Redesigning an antibody Fv against an SRPBCC domain protein

The target is an SRPBCC domain-containing protein from Arcobacteraceae: MFKNSITTEIKIKSNIEDVWKEFINFEEYKNWNPAIYEVTGNLKDNEIIKIVVNANGSTMVFKPKILKYKENSELRWLGRLFIPKIFDGEHYFIVKDNLDGTTTFIHGENFSGVLIPFFTKMILDTKKNFEAMNEELKKRAENDL

The starting Fv, with heavy (HC) and light (LC) chains each numbered sequentially: VH: EVQLEQSGAELMKPGASVKISCKATGYNLAFYWTEWIKQRPGHSLEWIGEIFLLFGEAYYNEKVKGKVTFTADASSNTAYMQLSSLTSEDSAVYYCARLDPVLDYWGQGTTLTVSS VL: DIELTQSPATLSVTPGDSVSLSCRASQSVGSTLHWYQQKSHESPRLLIKYAKELESGIPSRFSGSGSGTDFTLSINSVETEDFGVYFCQQGYWALSTFGGGTKLDIK

Here is the predicted structure of the unmutated complex.
Amino acid sequence: MFKNSITTEIKIKSNIEDVWKEFINFEEYKNWNPAIYEVTGNLKDNEIIKIVVNANGSTMVFKPKILKYKENSELRWLGRLFIPKIFDGEHYFIVKDNLDGTTTFIHGENFSGVLIPFFTKMILDTKKNFEAMNEELKKRAENDL
Amino acid sequence: EVQLEQSGAELMKPGASVKISCKATGYNLAFYWTEWIKQRPGHSLEWIGEIFLLFGEAYYNEKVKGKVTFTADASSNTAYMQLSSLTSEDSAVYYCARLDPVLDYWGQGTTLTVSS
Amino acid sequence: DIELTQSPATLSVTPGDSVSLSCRASQSVGSTLHWYQQKSHESPRLLIKYAKELESGIPSRFSGSGSGTDFTLSINSVETEDFGVYFCQQGYWALSTFGGGTKLDIK
């Protein structure tokens, strides 16, 4: 069983509730999110949701399982490619209050499975997509219009 | 030229089982959800469920639990729906469709008639 | 399960008339509401996706509007090839559902 992980973070000059409000406004994702076009379904532990992602200019539909949803704190889901233990991805988003009017937005994924070593380039490309999303979220959360 | 071609009409007796095929051309079926939809004469469309071969996942409408099984074969690029313990309420046209990210291509339908 | 209620059930019109078809969801589906046309003895055909996005190859006389729970499909100047049944579908919630349909008949 092999493992790899992505961890990215960004400091956002806005409070935790405003950052979270922008983050969960999934209806707007098509307008700003370079990585994820749609998130729909019930954000409740153990529920299956639908995400539509950018797959190199096309779309791909995933139906991951929510592992944890806590408002103003954390959204975490588990997706997989093939069958269990071949290529599993635990994707997470966390907001932390810096106690100075700013928020740290943490965006990562833990990969596990027998095929993980064959996907190193995809994992690096995924990190770049996470960083691009983080920058756009920062712009929206810091911009009152 | 994306196309979904379904197997022909079936006339079956109550209690039998039937397997309906849906062959995809113009794309690799393994990378998309294949949706199955039922339509009884004069009724609306009813979502039966879906299968994604690459992820090894299948989801079923609770109303058809235990009646329907989805499978797929990557080498023939074909999805299958098996219905068991047939009753007259299973008489309908059955469609397969591709989800990308909406039901953009539909098969021509397979008419199933269950009569004693 | 999310119930989609379409009205009217049947609409009789003369070619050239303009019409609106309603779809109401029992809970919000955001903008993830799609419209299909089914002509007699044919499979459904995607017309409108995400409430208002016209599918490629669909005539511009078709348009969609709405969000949340109330959605409308509009046909400006109905043509003879437009007669058939129109279904809405929500793709927001895990169990996808369809409306009961609106039959567009020639008067």

Every structure and mutation effect here is inferred from computer predictions, not measured.

Problem: What happens with HC F to W at position 52 (CDR-H2), and LC G to R at 30 (CDR-L1), E to Q at 53 (CDR-L2) and G to L at 91 (CDR-L3)?

Solution: The modelled interface is about unchanged, so the starting design remains the parent. The larger HC W52 reaches target M60, F62 and L81, but HC F55 loses the latter two. LC R30 meets target E27, while LC Q53 gives up a salt bridge to target K30. Gains and losses may cancel.

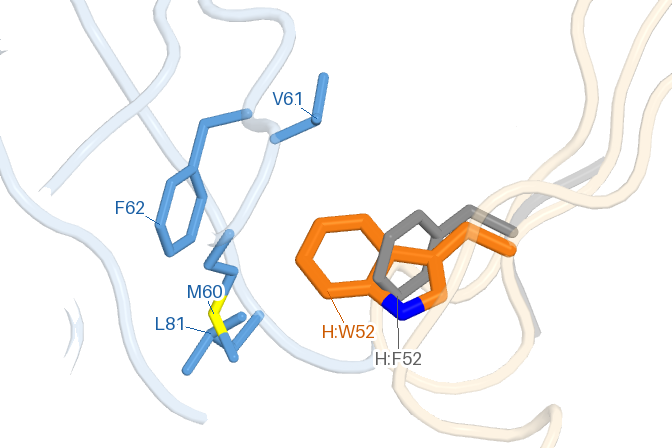
HC F to W at position 52 near target M60, F62 and L81, with the old side chain gray, the new one orange and target residues blue. Only one of the repeated predictions is pictured each time, with dashes for its possible hydrogen bonds; a bond that most other predictions lack is treated as absent in the text.

Problem: What about HC E to Q at position 50 and L to V at 54, both in CDR-H2?

Solution: The variant underperforms badly in silico and is dropped. In the parent, HC E50 pairs with target K63, while HC L54 lies against target L81 and F82, with a backbone hydrogen bond to F82. The variant cannot be placed reliably, so contacts cannot show whether the lost charge or the shorter side chain matters.

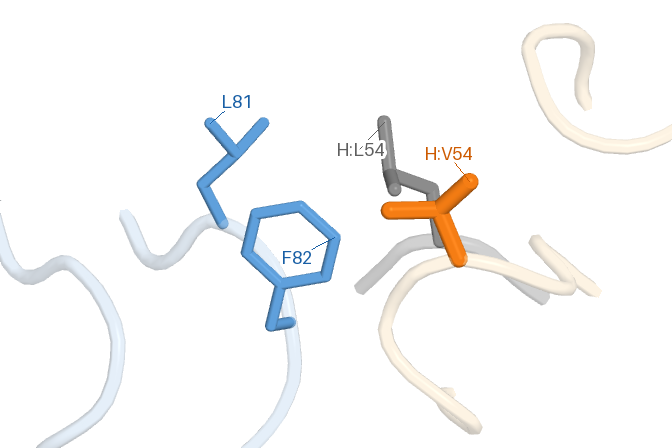
HC L to V at position 54, beside target L81 and F82.

Problem: How does the Fv take LC T to V at position 32 (CDR-L1) and Y to Q at 92 (CDR-L3)?

Solution: The modelled interface deteriorates, and the parent stays. LC Y92 covers target T40 and G41; glutamine keeps a backbone bond to G41 but covers only T40 and loses the backbone bond there. LC position 32 only grazes the target either way, making the missing ring the likelier cause.

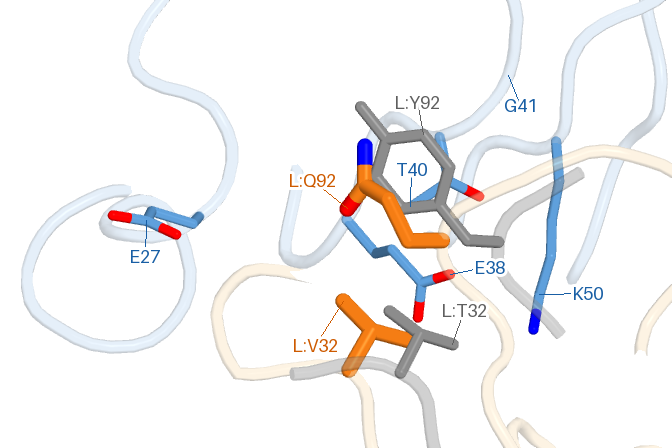
LC Y to Q at position 92 and T to V at 32, near target E38, T40 and G41.

Problem: What follows from HC F to L at position 55 (CDR-H2), with LC G to Q at 30 and G to Y at 91?

Solution: The variant ties in silico and is set aside. HC L55 keeps the hydrophobic contacts with target F62 and L81 but loses R80. LC Q30 reaches target E27 and LC Y91 hydrogen-bonds to target K63, while LC Y92 loses its backbone bond to target T40.

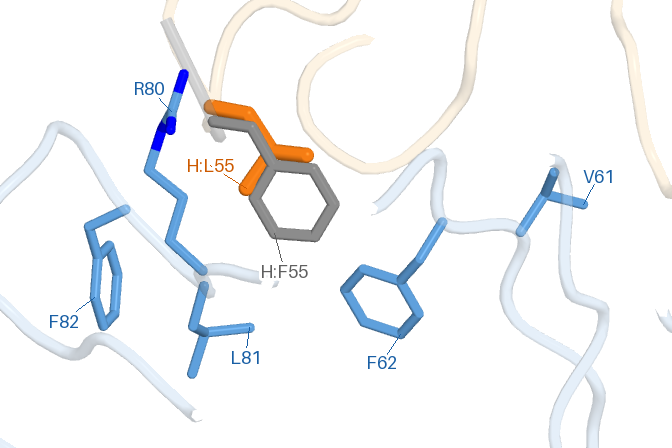
HC F to L at position 55, near target F62, R80 and L81.

Problem: What comes of HC D to N at position 100 (CDR-H3) with LC T to V at 32?

Solution: The modelled interface improves, and this variant becomes the parent. HC N100 keeps the hydrogen bond to target T59, which needs no charged partner, and LC V32 remains peripheral. Elsewhere, HC F52 settles against target F62 and HC F55 against target G79. The mutated residues' own contacts do not explain the gain.

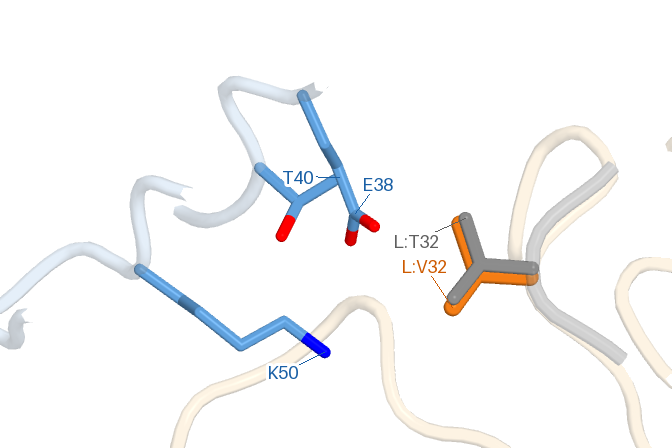
LC T to V at position 32, near target E38, T40 and K50.

Problem: How about HC Y to N at position 32 (CDR-H1) and F to Y at 55, with LC V to A at 32 and E to V at 53?

Solution: In silico the result is level, and the parent is kept. HC Y55 still meets target F62, R80 and L81 but loses G79 and a backbone bond to F82. The other three positions let go of the target, so the salt bridge from LC E53 to target K30 appears dispensable.

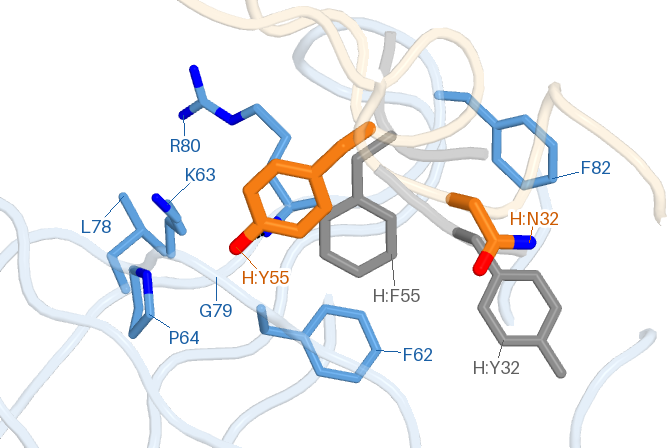
HC F to Y at position 55 and Y to N at 32, with target F62, R80 and F82.

Problem: What is the effect of HC L to E at position 99 (CDR-H3), with LC G to R at 30, Y to F at 92 and W to S at 93 (CDR-L3)?

Solution: This variant outperforms the parent in silico and replaces it. Where leucine made little contact, HC E99 forms salt bridges with target K50 and K63. LC R30 rests against target E27 and hydrogen-bonds to the V39 backbone. LC F92 covers target T40 and G41, restoring the T40 backbone bond, while LC S93 gives up contact with target G41 and N42. No single mutation can be credited.

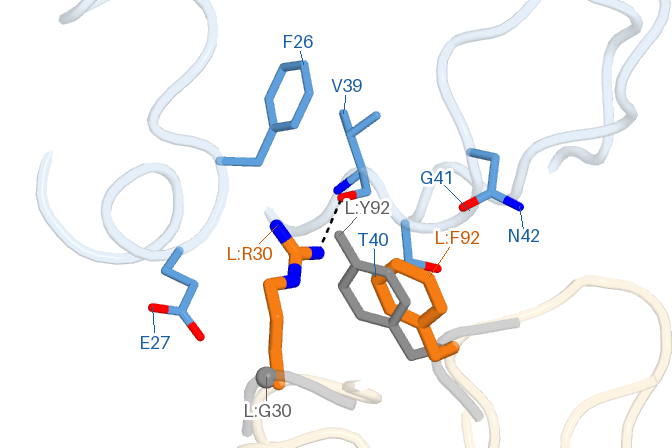
LC Y to F at position 92 and G to R at 30, near target E27, V39, T40 and G41.

Problem: What do HC W to Q at position 33 (CDR-H1), HC F to S at 52 and LC R to Y at 30 do?

Solution: The variant underperforms in silico and is discarded. HC Q33 still bonds to the target V61 backbone but no longer lies against K63. HC S52 loses a light touch on target V61, and LC Y30 the bond to target V39. Removing two neighbouring rings may leave this strand poorly covered.

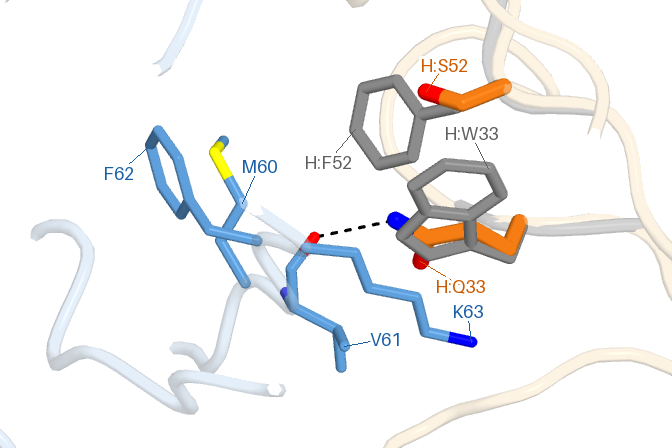
HC W to Q at position 33 and F to S at 52, beside target residues M60 to K63.

Problem: What results from LC Y to L at position 50 (CDR-L2) and F to G at 92?

Solution: The modelled interface deteriorates sharply, so the parent stands. LC L50 still touches target E38 but has no hydroxyl to bond with it. LC G92 loses the ring contacts and backbone bonds at target T40 and G41, perhaps because glycine also loosens the loop. The backbone bond from LC G91 to target K50 goes too.

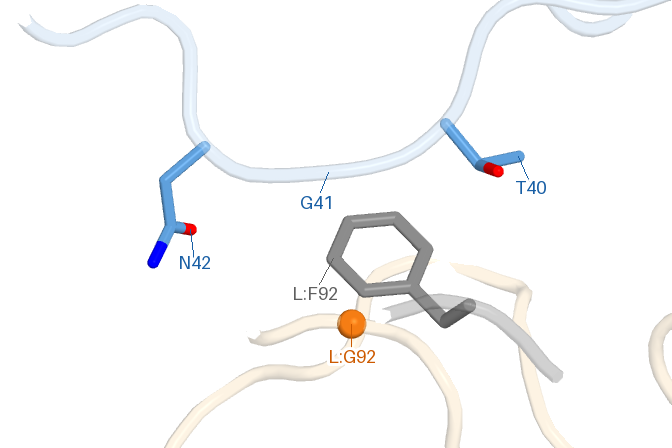
LC F to G at position 92, beside target T40, G41 and N42.

Problem: How do HC A to I at position 30 (CDR-H1), HC F to N at 55 and LC L to F at 95 (CDR-L3) fare?

Solution: The modelled interface improves, making this the new parent. HC N55 trades ring contacts with target F62 and L81 for hydrogen bonds to R80, whose backbone suits a small amide. LC F95 reaches target I48, which leucine did not, while HC I30 stays out of contact. HC E57 also meets target R80, and the LC A94 backbone bonds to target K63. Both loops may contribute.

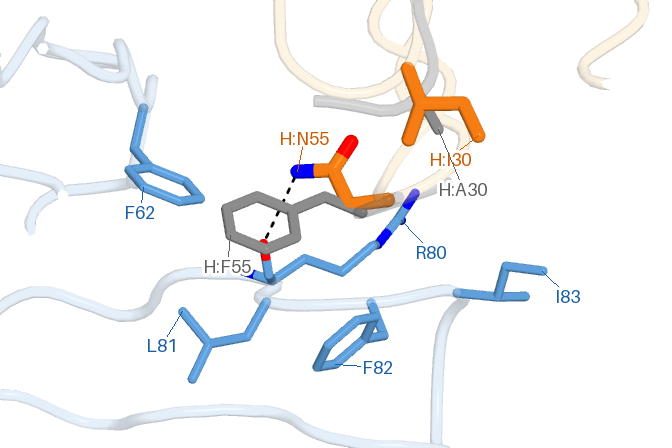
HC F to N at position 55 and A to I at 30, with target F62, R80 and F82.

Problem: What happens with HC E to D at position 50 and N to W at 55, plus LC Y to A at 50 and F to R at 92?

Solution: In silico the variant underperforms by a wide margin and is dropped. HC D50 keeps the salt bridge to target K63, and HC W55 swaps the R80 hydrogen bonds for broad hydrophobic contact. LC A50 loses target E38 entirely; LC R92 keeps its backbone bonds but no longer covers target T40. The two missing LC rings are plausible causes.

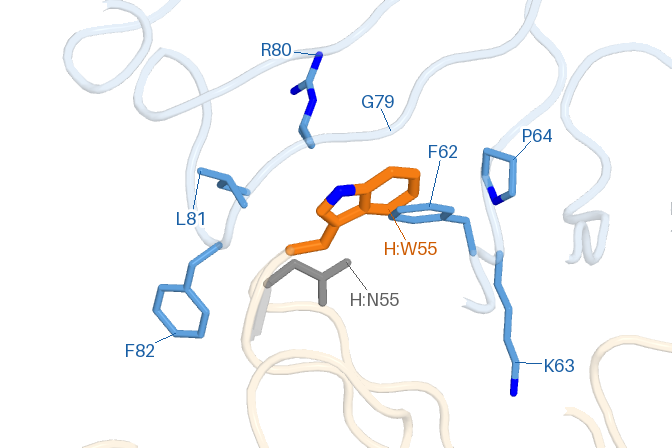
HC N to W at position 55, near target F62 and residues G79 to F82.

Problem: What about HC W to F at position 33, N to V at 100 and P to F at 101 (CDR-H3), with LC Y to L at 50?

Solution: The modelled interface deteriorates, and the parent is retained. HC F33, HC V100 and LC L50 lack the polar groups that hydrogen-bond to target V61, T59 and E38, respectively. HC F101 keeps proline's contact with target V52 and adds E38, which apparently does not compensate.

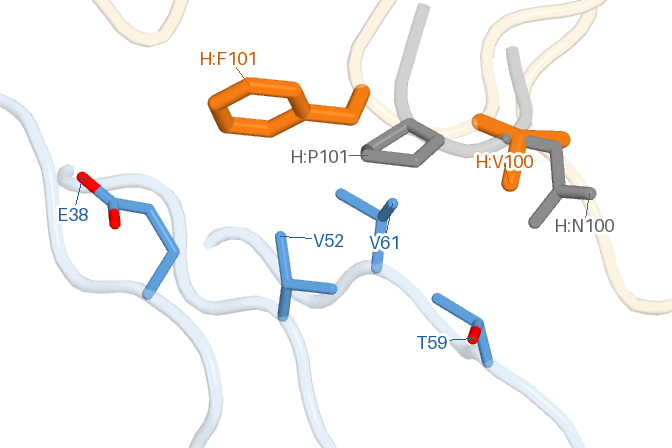
HC P to F at position 101 and N to V at 100, near target E38, V52 and T59.

Problem: What follows from HC F to W at position 52 and LC A to Y at 94 (CDR-L3)?

Solution: The modelled interface holds steady, and neither mutation is kept. HC W52 adds target M60 to its contact with F62. LC Y94 still touches target I48 and K63 but loses the backbone bond to K63, and LC F95 leaves I48. The extra bulk seems only to redistribute contacts.

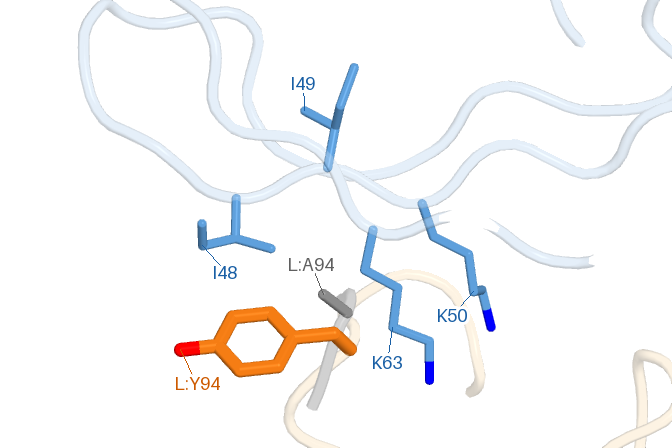
LC A to Y at position 94, near target I48 and K63.

Problem: How does the Fv take HC Y to R at position 32, with LC G to T at 91 and A to Q at 94?

Solution: It performs much like the parent in silico and is set aside. HC R32 gains a hydrogen bond to the target T59 backbone. That may offset the CDR-L3 backbone bonds lost from LC positions 91, 92 and 94 to target K50, T40 and K63.

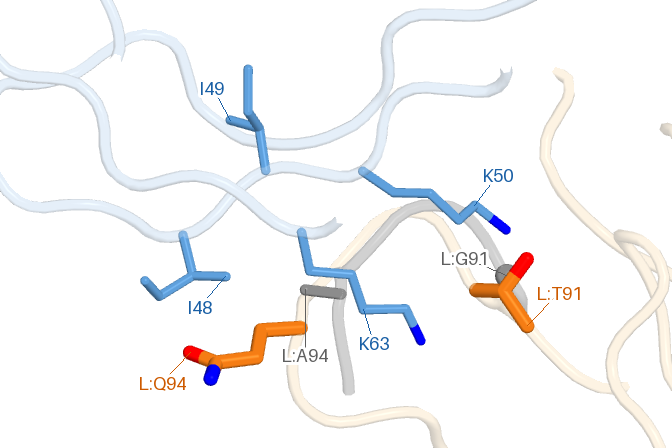
LC A to Q at position 94 and G to T at 91, near target I48, K50 and K63.

Problem: What comes of HC W to H at position 33, HC G to R at 56 (CDR-H2) and LC E to D at 53?

Solution: No clear change appears in silico, so the parent stays. HC H33 loses the hydrogen bond to target V61, yet its ring still covers V61 and K63, suggesting that bond is not essential. HC R56 reaches target I83, and LC D53 loses only a faint touch on target K30.

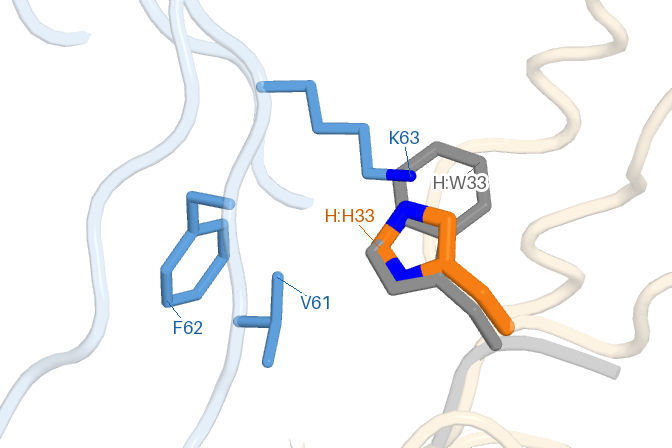
HC W to H at position 33, beside target V61, F62 and K63.

Problem: What is the effect of HC E to L at position 99 and LC F to Y at 92?

Solution: The variant matches the parent in silico and is not adopted. HC L99 exchanges the salt bridges to target K50 and K63 for contact with V61. LC Y92 keeps the ring's contacts and adds a bond to the target G41 backbone. Either that compensates, or the salt bridges contribute less than they seem to.

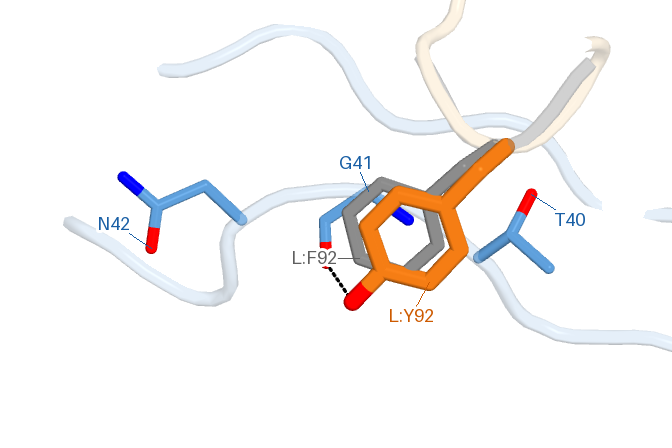
LC F to Y at position 92, beside target T40, G41 and N42.

Problem: What do HC E to L at position 50, HC E to D at 57 (CDR-H2) and LC S to N at 93 do?

Solution: The modelled interface is essentially unchanged, and the parent stands. HC L50 lies against target K63 without the salt bridge, possibly tolerated because HC E99 also pairs with that lysine. HC D57 turns a simple contact with target R80 into a salt bridge, while LC N93 stays marginal.

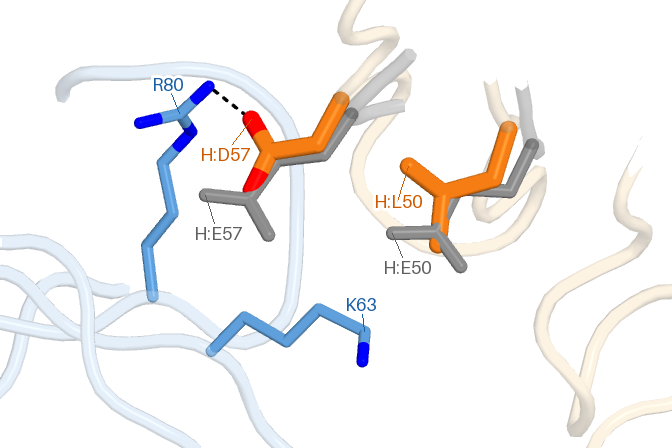
HC E to D at position 57 and E to L at 50, with target K63 and R80.

The best design carries HC I30, N55, E99 and N100 with LC R30, V32, F92, S93 and F95. It far outperforms the start in silico, and its interface is predicted with confidence: VH: EVQLEQSGAELMKPGASVKISCKATGYNLIFYWTEWIKQRPGHSLEWIGEIFLLNGEAYYNEKVKGKVTFTADASSNTAYMQLSSLTSEDSAVYYCARENPVLDYWGQGTTLTVSS VL: DIELTQSPATLSVTPGDSVSLSCRASQSVRSVLHWYQQKSHESPRLLIKYAKELESGIPSRFSGSGSGTDFTLSINSVETEDFGVYFCQQGFSAFSTFGGGTKLDIK

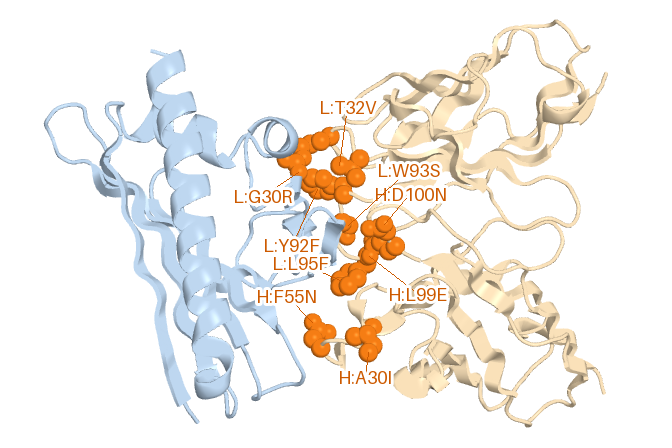
The final complex, target pale blue and binder pale orange, with side chains that differ from the start as orange spheres.

The predictions favor rings against this target's exposed strands: phenylalanine or tyrosine at LC 92 over target T40 and G41, tyrosine at LC 50 bonding to target E38, and tryptophan or histidine at HC 33 over target V61 and K63. Every variant lacking the ring at LC 50 or 92 underperforms, though always alongside other mutations.

Around these, the favored design places HC F52 against target F62, HC L54 against target F82 and LC F95 against target I48. Its polar partners are HC N55 for target R80, HC N100 for target T59 and LC R30 for the target V39 backbone. Glutamates at HC 50 and 99 complement the target's lysines, although either can become leucine in a variant that holds level.

The predictions argue against nonaromatic residues at LC 50 and 92, against removing the HC 33 and 52 rings together, and against pairing HC Q50 with V54. Variants with extra bulk at HC 52, LC 91 or LC 94 bring no predicted gain.